# Successive replacements in a minibinder against a DUF4440 domain-containing protein

## The starting design and its pose

The starting design is a three-helix minibinder of 63 residues, modelled against a DUF4440 domain-containing protein from Sphingomonadales. All structures and outcomes described here are computational predictions, and none comes from an experiment.

Target sequence: MKAPAALLLVSAFALVGASPPMRFQPDPSSVIAAEIAFNRLAQAKGQWTAFRETSAEEAVLFVPQRVLAKEWLKKQADPPASVQWSPSIVYVSCDGRLAASTGNWKRPDGSVGYFTTIWQRDKKGAWKWIMDHGDTLASPREAPEYLTGKVATCKRRGPGEGPAVTAAPPPGRKGEAPPAPKDESLLWSADVAGDGSRHVTVRMWTGADYETVIDDRVGAPAS

Starting design: MDDFDDYEQLKQLVRYIVSVSEDIEAVKEKLRAAMPEIASDEDEFKELYEILEEAKERLEEEE

Predicted structure:
């Protein structure tokens, strides 16, 4: 079995040339690459192994109740063959730190469905997912002819919010960093009802209002 | 082959990058930024560069 050598230490790449800007430029191509790499890792190492290696510490999954992904995943053995998937569309926040991707999947038994993944850059700038979910479909969703990426318009702060950073950090506990300003140009939510049904949305700031760009509804489990 | 084939997905990534880039240097920079998430071994890396060379030729002709 060929292990992907592509996970060679990438830190040398960031250290060799020039320091990137401290801000993350919104870059749909990096989100697309992260999703493709996630699927490739699942094919190479196993489905749940890939999920463990790519999740953030705070990541959640649904079974159908919300669970911490790291805790649930450590109990899972990889199936003999992984689900396969590909992104169709990605959305990136104005500050480039949050993204959503969605697309189709296929299981070895021929069943099909969709996924939505929420990605967040960690402190080293790597994409780690913080939410992953999907559902079975009767047939694949129609995808764009070409893979598409979109960047949210930057949201102007309202009068009561003030500048992105206050004039001085609030006096706080020793060693505590000041609160980071919120971007809010890309919002997501995942709500699980008592019957196990769930509703996942992603909303993107257009400059005047929010457009719902992902609106996933999963019915209650049978049985 | 289908939409889930590894090579087809890499081709879609490169096509996207070309579609949003003004010149070949922008393509190279975006691909470098994406490289840690997708490069897996030397053979797959070579195939990715082949697609990049085709993209380079198109962008230079358009100028």
């Amino acid at each position: 079995m060929k292990a992907p050598a592509a996970l060679l230490l990438v830190s040398a790449f960031a250290l060799v040339g020039a320091s990137p800007p401290m801000r993350f430029q919104p870059d749909p191509s990096s989100v697309i690459a992260a999703e493709i790499a996630f699927n490739r890792l699942a094919q190479a190492k196993g489905q749940w192994t890939a999920f463990r290696e790519t999740s953030a510490e705070e990541a959640v999954l649904f079974v159908p109740q919300r669970v911490l992904a790291k805790e649930w995943l450590k109990k899972q053995a990889d199936p003999p063959a992984s689900v396969q998937w590909s992104p169709s569309i990605v959305y990136v926040s104005c500050d480039g730190r949050l993204a959503a991707s969605t697309g189709n999947w296929k299981r070895p038994d021929g069943s099909v469905g969709y996924f939505t993944t929420i990605w967040q850059r960690d402190k080293k700038g790597a994409w780690k997912w913080i939410m992953d979910h999907g559902d079975t479909l009767a047939s694949p969703r129609e995808a764009p002819e070409y893979l598409t990426g979109k960047v949210a318009t930057c949201k102007r702060r309202g009068p009561g919010e003030g500048p992105a950073v206050t004039a001085a950090p609030p006096p706080g506990r020793k060693g505590e960093a000041p609160p980071a300003p919120k971007d809010e140009s890309l919002l997501w939510s995942a709500d699980v009802a008592g019957d196990g049904s769930r509703h996942v949305t992603v909303r993107m700031w257009t400059g005047a209002d929010y457009e719902t760009v992902i609106d996933d509804r999963v019915g209650a489990p049978a049985s | 082959m289908d939409d889930f084939d590894d090579y087809e997905q890499l081709k879609q990534l490169v096509r996207y990058i070309v579609s949003v880039s003004e010149d070949i240097e922008a393509v190279k920079e975006k691909l470098r930024a994406a490289m840690p998430e997708i490069a897996s071994d030397e053979d797959e890396f070579k195939e990715l560069y082949e697609i990049l060379e085709e993209a380079k030729e198109r962008l230079e002709e358009e100028e």

The binder's first helix lies across a target helix and the neighbouring strands. Binder Q9 rests on target I36 and S86, while binder L13 and Y16 share target S29 and I32. Binder Q12 and R15 meet the target loop at L147 and Y146, respectively. In the binder's N-terminal loop, F4 lies against the target's strands and D2 pairs with target K106. The second helix reaches target A33, and E44 in the third forms a salt bridge with target R40.

Each trial makes replacements in the working design, the best binder so far, and is compared with it.

## Trial 1: F4E, Y16V and S40M

This variant is far inferior by the score, and no reliable pose emerges. Binder F4 originally covers target Q84, W85, N104, W105 and K106, and Y16 covers target P28, S29, I32 and G149. Binder S40 only grazes target R40. Losing two broad aromatic surfaces is the likeliest cause, although the replacements are not tested separately.

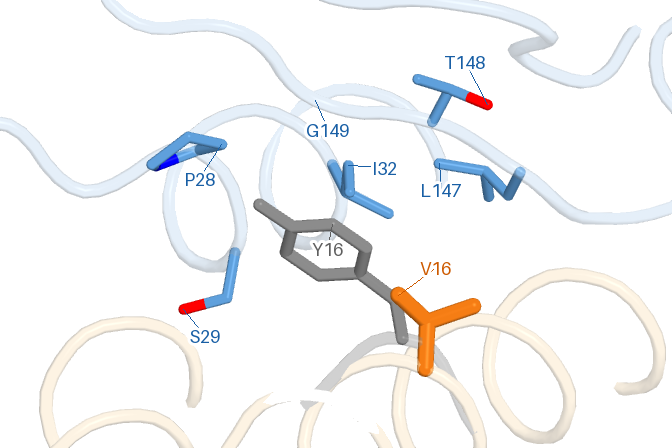
Y16V, laid onto the earlier pose near target P28, S29 and I32, with the old side chain gray, the new one orange and target residues blue. In every panel, a dashed line is a polar contact in that particular model; the description keeps to bonds found in a majority of the models.

## Trial 2: F4W, P36L and E44T

The score is essentially unchanged. Tryptophan keeps the contacts of F4 except target W85, suggesting that this strand surface accepts another aromatic ring. T44 rests against target R40 without the salt bridge, and binder position 36 makes no persistent contact in either form. The starting design is retained.

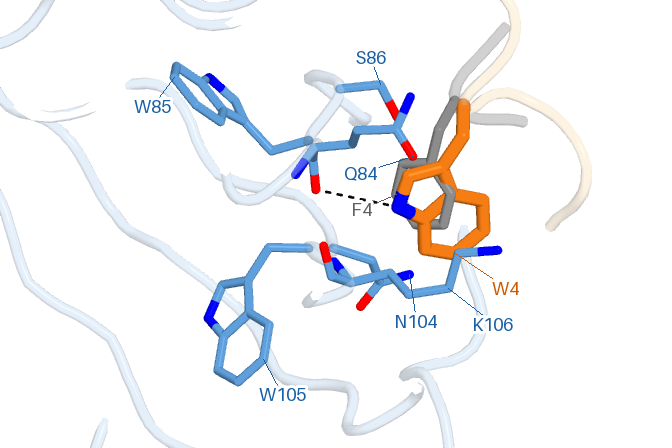
F4W beside target Q84, W85, N104, W105 and K106.

## Trial 3: Q9F, Y16K and R32L

By the score, the result is far inferior. It has no dependable pose. Phenylalanine cannot reproduce the side-chain hydrogen bond from Q9 to the backbone of target W85, and lysine puts a flexible, charged chain where the Y16 ring lay. Either could matter more than replacing binder R32, which has no lasting target contact.

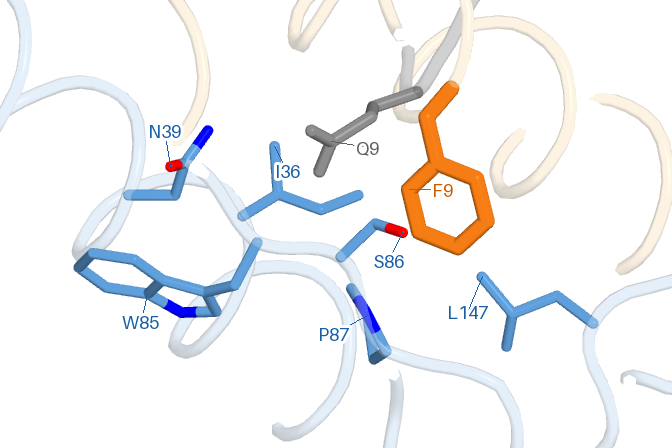
Q9F, laid onto the earlier pose near target I36, W85 and S86.

## Trial 4: D3V, I24R and E37T

This combination is superior by the score and becomes the working design. Where D3 only brushed target S86, V3 hydrogen-bonds to it through the backbone. T37 touches target A34 as well as A33, and a short side chain plausibly suits these alanines better than a charged glutamate. Position 24 stays off the interface, while binder Y16 gains target T148. The credit cannot be divided among the three.

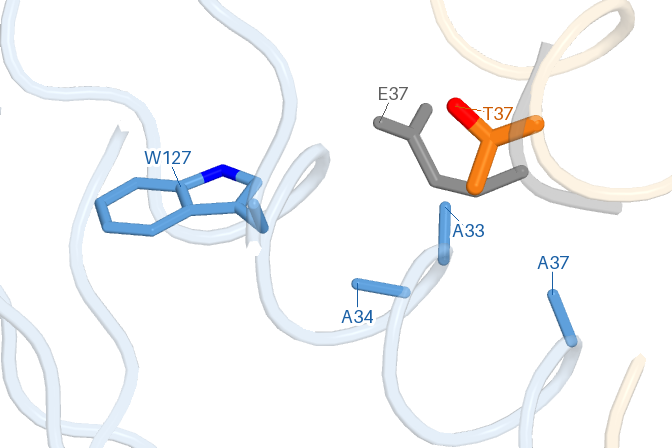
E37T beside target A33, A34 and A37.

## Trial 5: Y16R, P36K and D41Y

The variant proves far inferior by the score, and its placement is uncertain. Neither P36 nor D41 of the binder has a stable target contact, so suspicion falls on Y16R. Arginine is large, but its charge seems poorly matched to target P28 and I32.

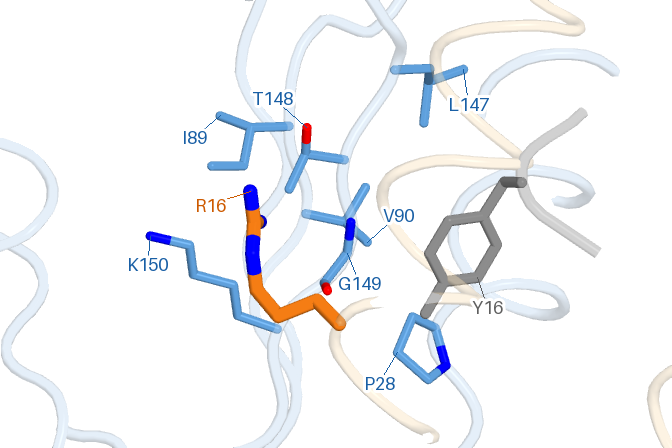
Y16R, laid onto the earlier pose near target P28, T148 and G149.

## Trial 6: F4I, Q9Y and D41Y

These replacements leave the design far inferior by the score, without a trustworthy pose. Isoleucine is hydrophobic but lacks the flat face that F4 presents to the target's strands. Tyrosine may crowd the site where Q9 meets target I36 and the W85 backbone. Binder D41 has no regular contact to lose.

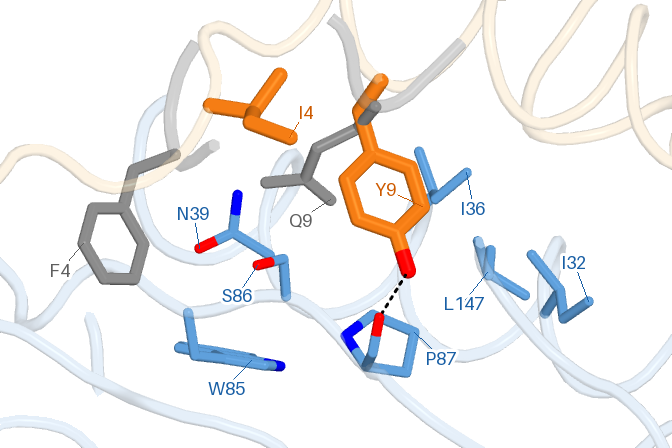
Q9Y and F4I, with target I36, W85, S86 and P87.

## Trial 7: K30R, E44D and A55I

The score rates this variant superior, and all three replacements are carried forward. R30 preserves the salt bridge of K30 to target D27, and D44 preserves that of E44 to target R40. Position 55 remains away from the target, and binder Y16 loses target T148. These contacts do not explain the gain.

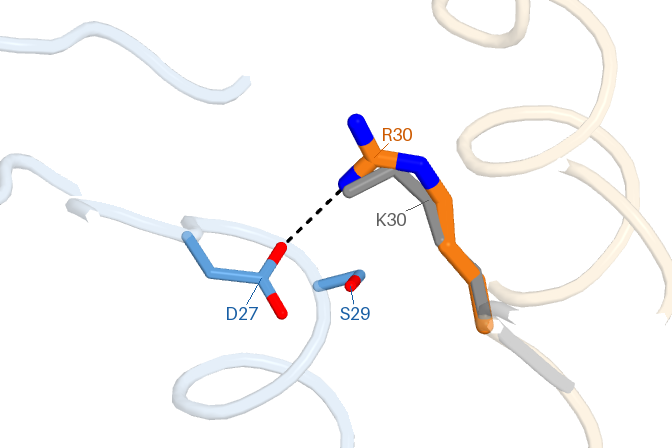
K30R beside target D27 and S29.

## Trial 8: Q12V, R15L and D44T

This design is inferior by the score. V12 still touches target L147 but cannot hydrogen-bond to its backbone as Q12 does. L15 gives up target Y146, and T44 reduces the salt bridge with target R40 to a hydrogen bond. Nearby packing rearranges, and binder D2 loses its pairing with target K106. Since T44 was tolerated in trial 2, the losses along the target loop may matter more.

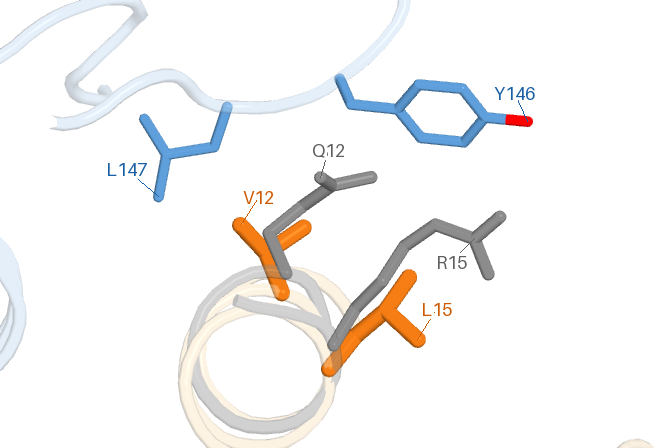
Q12V and R15L beside target Y146 and L147.

## Trial 9: F4N and Y16N

The pair is far inferior by the score. N4 holds none of the strand contacts of F4, and the salt bridge from binder D2 to target K106 disappears. N16 hydrogen-bonds to target S29 and touches I32, but no longer reaches P28 or G149. A new hydrogen bond apparently cannot compensate for the packing of two rings.

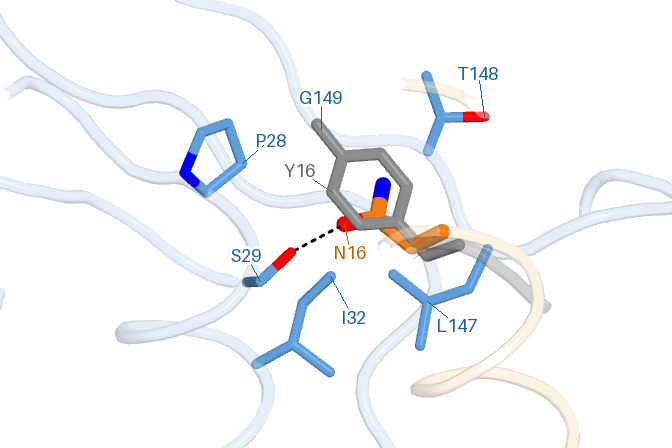
Y16N beside target P28, S29, I32 and G149.

## Trial 10: F4R, D6Y and R30I

By the score, this variant is far inferior, and the model cannot place it with confidence. F4R exchanges the ring for a positive charge near target K106. D6Y removes the acid that now pairs with target R40, and R30I removes the base paired with target D27. Any of these could contribute.

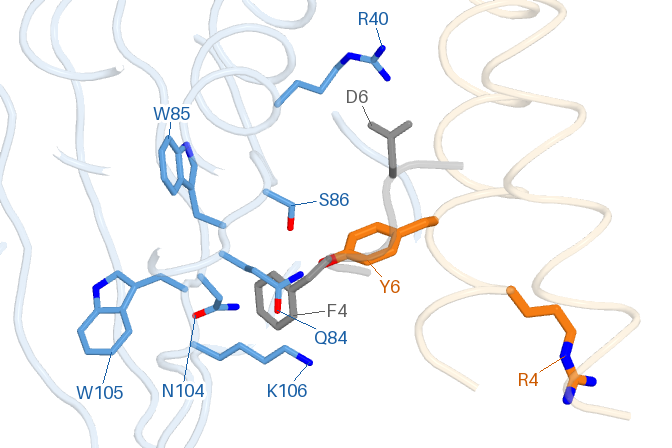
F4R and D6Y, laid onto the earlier pose near target R40, W105 and K106.

## Trial 11: Q9L and L10F

The outcome is inferior by the score. L9 keeps the contacts of Q9 with target I36 and S86, but loses the hydrogen bond to the W85 backbone. F10 settles against target R40, which L10 scarcely reached. Binder F4 gains target S86, and binder I38 trades packing on target R40 for a backbone hydrogen bond. The added packing seems not to offset the lost glutamine bond, though L10F could itself carry a cost.

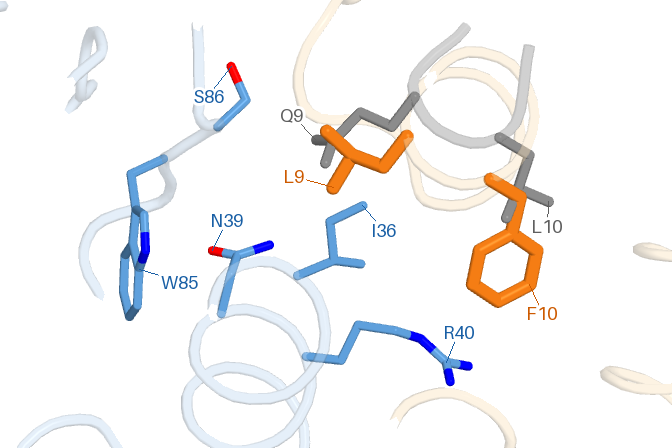
Q9L and L10F near target I36, R40 and W85, with the old binder laid onto the new pose.

## Trial 12: V3I and L13M

The score shows no appreciable difference, so the working design stays. I3 both packs against and hydrogen-bonds to target S86, which V3 now only skims. M13 keeps target I32 and exchanges S29 for A33 and I36, consistent with a nonpolar patch that accepts either leucine or methionine. Binder Y16 regains target T148, while D2 loses target K106.

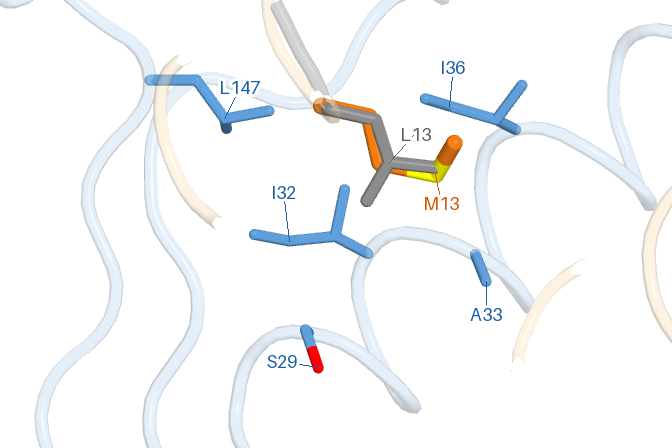
L13M beside target S29, I32, A33 and I36.

## Trial 13: Q9F, R15L and I17W

This set is far inferior by the score and yields no convincing pose. It removes the Q9 hydrogen bond, shortens the side chain lying on target Y146, and adds bulk where I17 meets target S29. Q9F and R15L have each appeared in an inferior variant already, so the effect of I17W is unresolved.

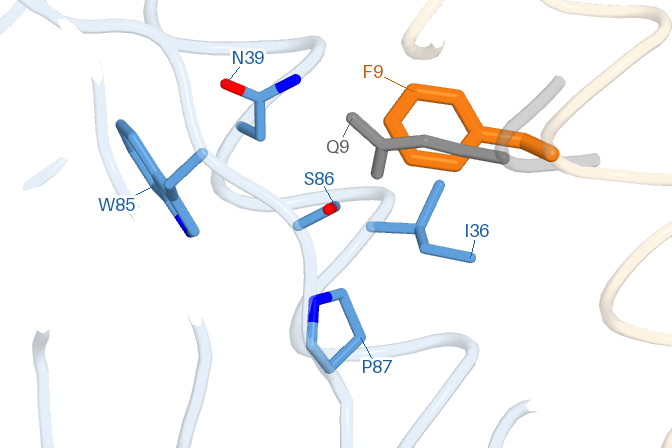
Q9F with target I36, W85 and S86.

## Trial 14: Q12E and Y16F

The variant is level with the working design by the score and is not adopted. E12 retains both the packing on target L147 and the hydrogen bond to its backbone. F16 covers the same target residues as Y16: P28, S29, I32 and G149. The ring therefore appears to matter more than its hydroxyl.

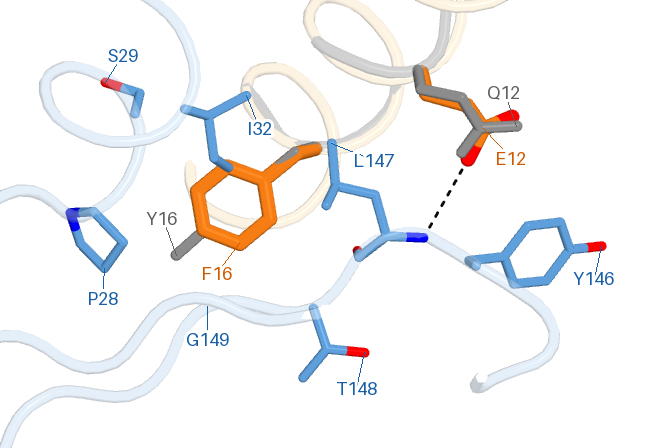
Y16F and Q12E beside target P28, I32, L147 and G149.

## Trial 15: Q12N, R15S and Y16D

The score marks this design as far inferior, and its pose is unreliable. Asparagine may be too short to reach the backbone of target L147, and serine offers little to target Y146. Aspartate puts a charge on the largely nonpolar patch that Y16 covered. The result fits the earlier variants lacking this ring, but does not isolate it.

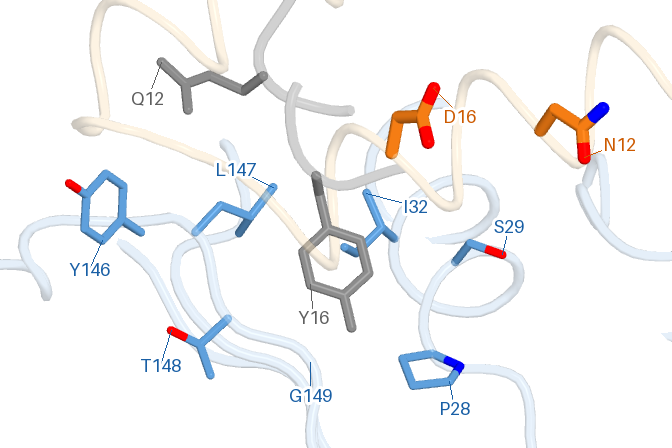
Y16D and Q12N, with target P28, I32, Y146 and L147.

## Trial 16: S40Q and E61A

The pair is superior by the score and enters the working design. Binder S40 has no sustained target contact, whereas the longer Q40 hydrogen-bonds to the backbone of target R40. The backbone of binder I38 also gains a hydrogen bond to that arginine. These bonds plausibly explain the improvement, although E61A, which makes no target contact, may contribute indirectly.

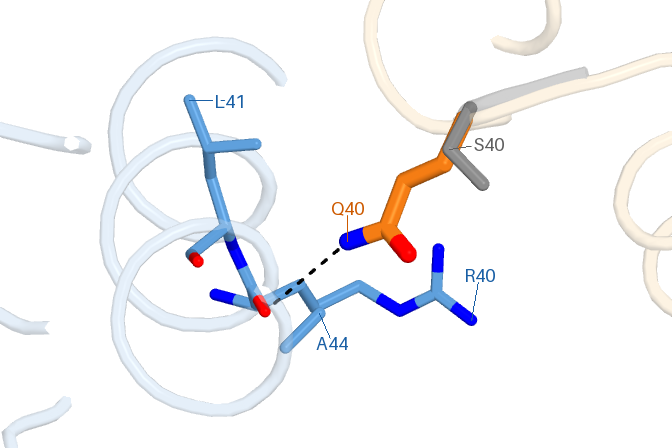
S40Q beside target R40, L41 and A44.

## Trial 17: Q9W and I38Q

This variant is far inferior by the score, with no credible pose. Tryptophan puts a bulky ring where Q9 bonds to the backbone of target W85. Glutamine replaces the nonpolar I38 side chain that lies against target A33 and R40. Crowding and poorer packing are both possible causes.

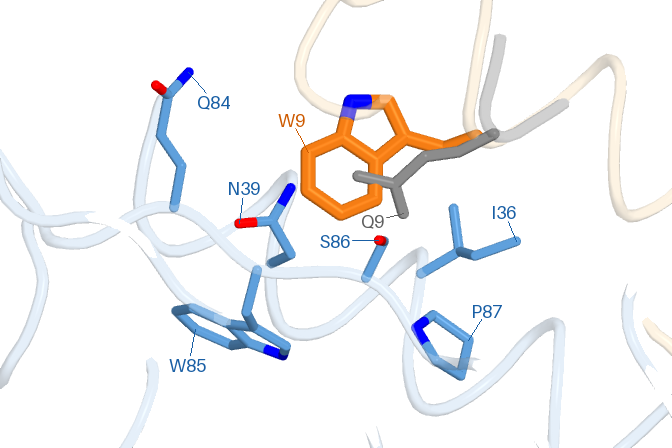
Q9W with target I36, W85, S86 and P87.

## Trial 18: Y7P, E29Q and L52G

By the score, the design is far inferior. None of these binder positions consistently touches the target, before or after. Proline and glycine tend to destabilize helices, so the first and third helices may support the interface less well. Binder D6 and I38 lose their packing on target R40, and Q40 loses its hydrogen bond, despite added contacts from binder L13 and Y16.

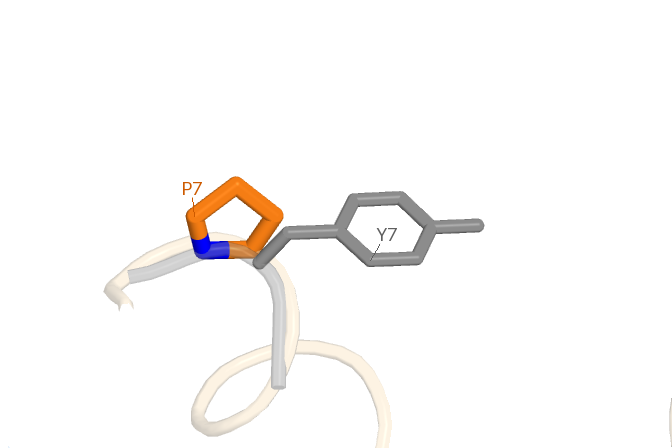
Y7P, with no target residue close enough to be drawn.

## The resulting design

The best design is that of trial 16, which carries D3V, I24R, K30R, E37T, S40Q, E44D, A55I and E61A. It is far superior to the starting design by the score, and its interface is predicted with confidence.

Final design: MDVFDDYEQLKQLVRYIVSVSEDREAVKERLRAAMPTIAQDEDDFKELYEILEEIKERLEAEE

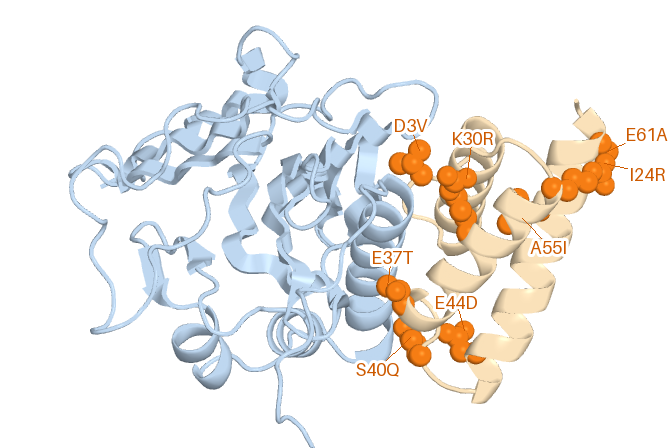
The final complex, with the target pale blue, the binder pale orange and side chains that differ from the start as orange spheres.

## What the target asks of a binder

The predictions favor aromatic rings at two binder positions: phenylalanine or tryptophan at 4, against the target's strands, and tyrosine or phenylalanine at 16, over target P28, S29 and I32. Between them, they favor glutamine at 9 and glutamine or glutamate at 12, which hydrogen-bond to the target backbone at W85 and L147. Leucine or methionine suits position 13, and R15 supplies the contact with target Y146.

Along the target helix, the favored arrangement places binder T37 and I38 against A33 and surrounds target R40 with the acids D6 and D44 and the hydrogen bond from Q40.

The predictions argue against non-aromatic residues at 4 and 16, aromatic or aliphatic residues at 9, shorter side chains at 12 and 15, and proline or glycine introduced within the helices. Because every trial combines replacements, these preferences are inferences, best supported at positions 4, 9 and 16, where the pattern recurs.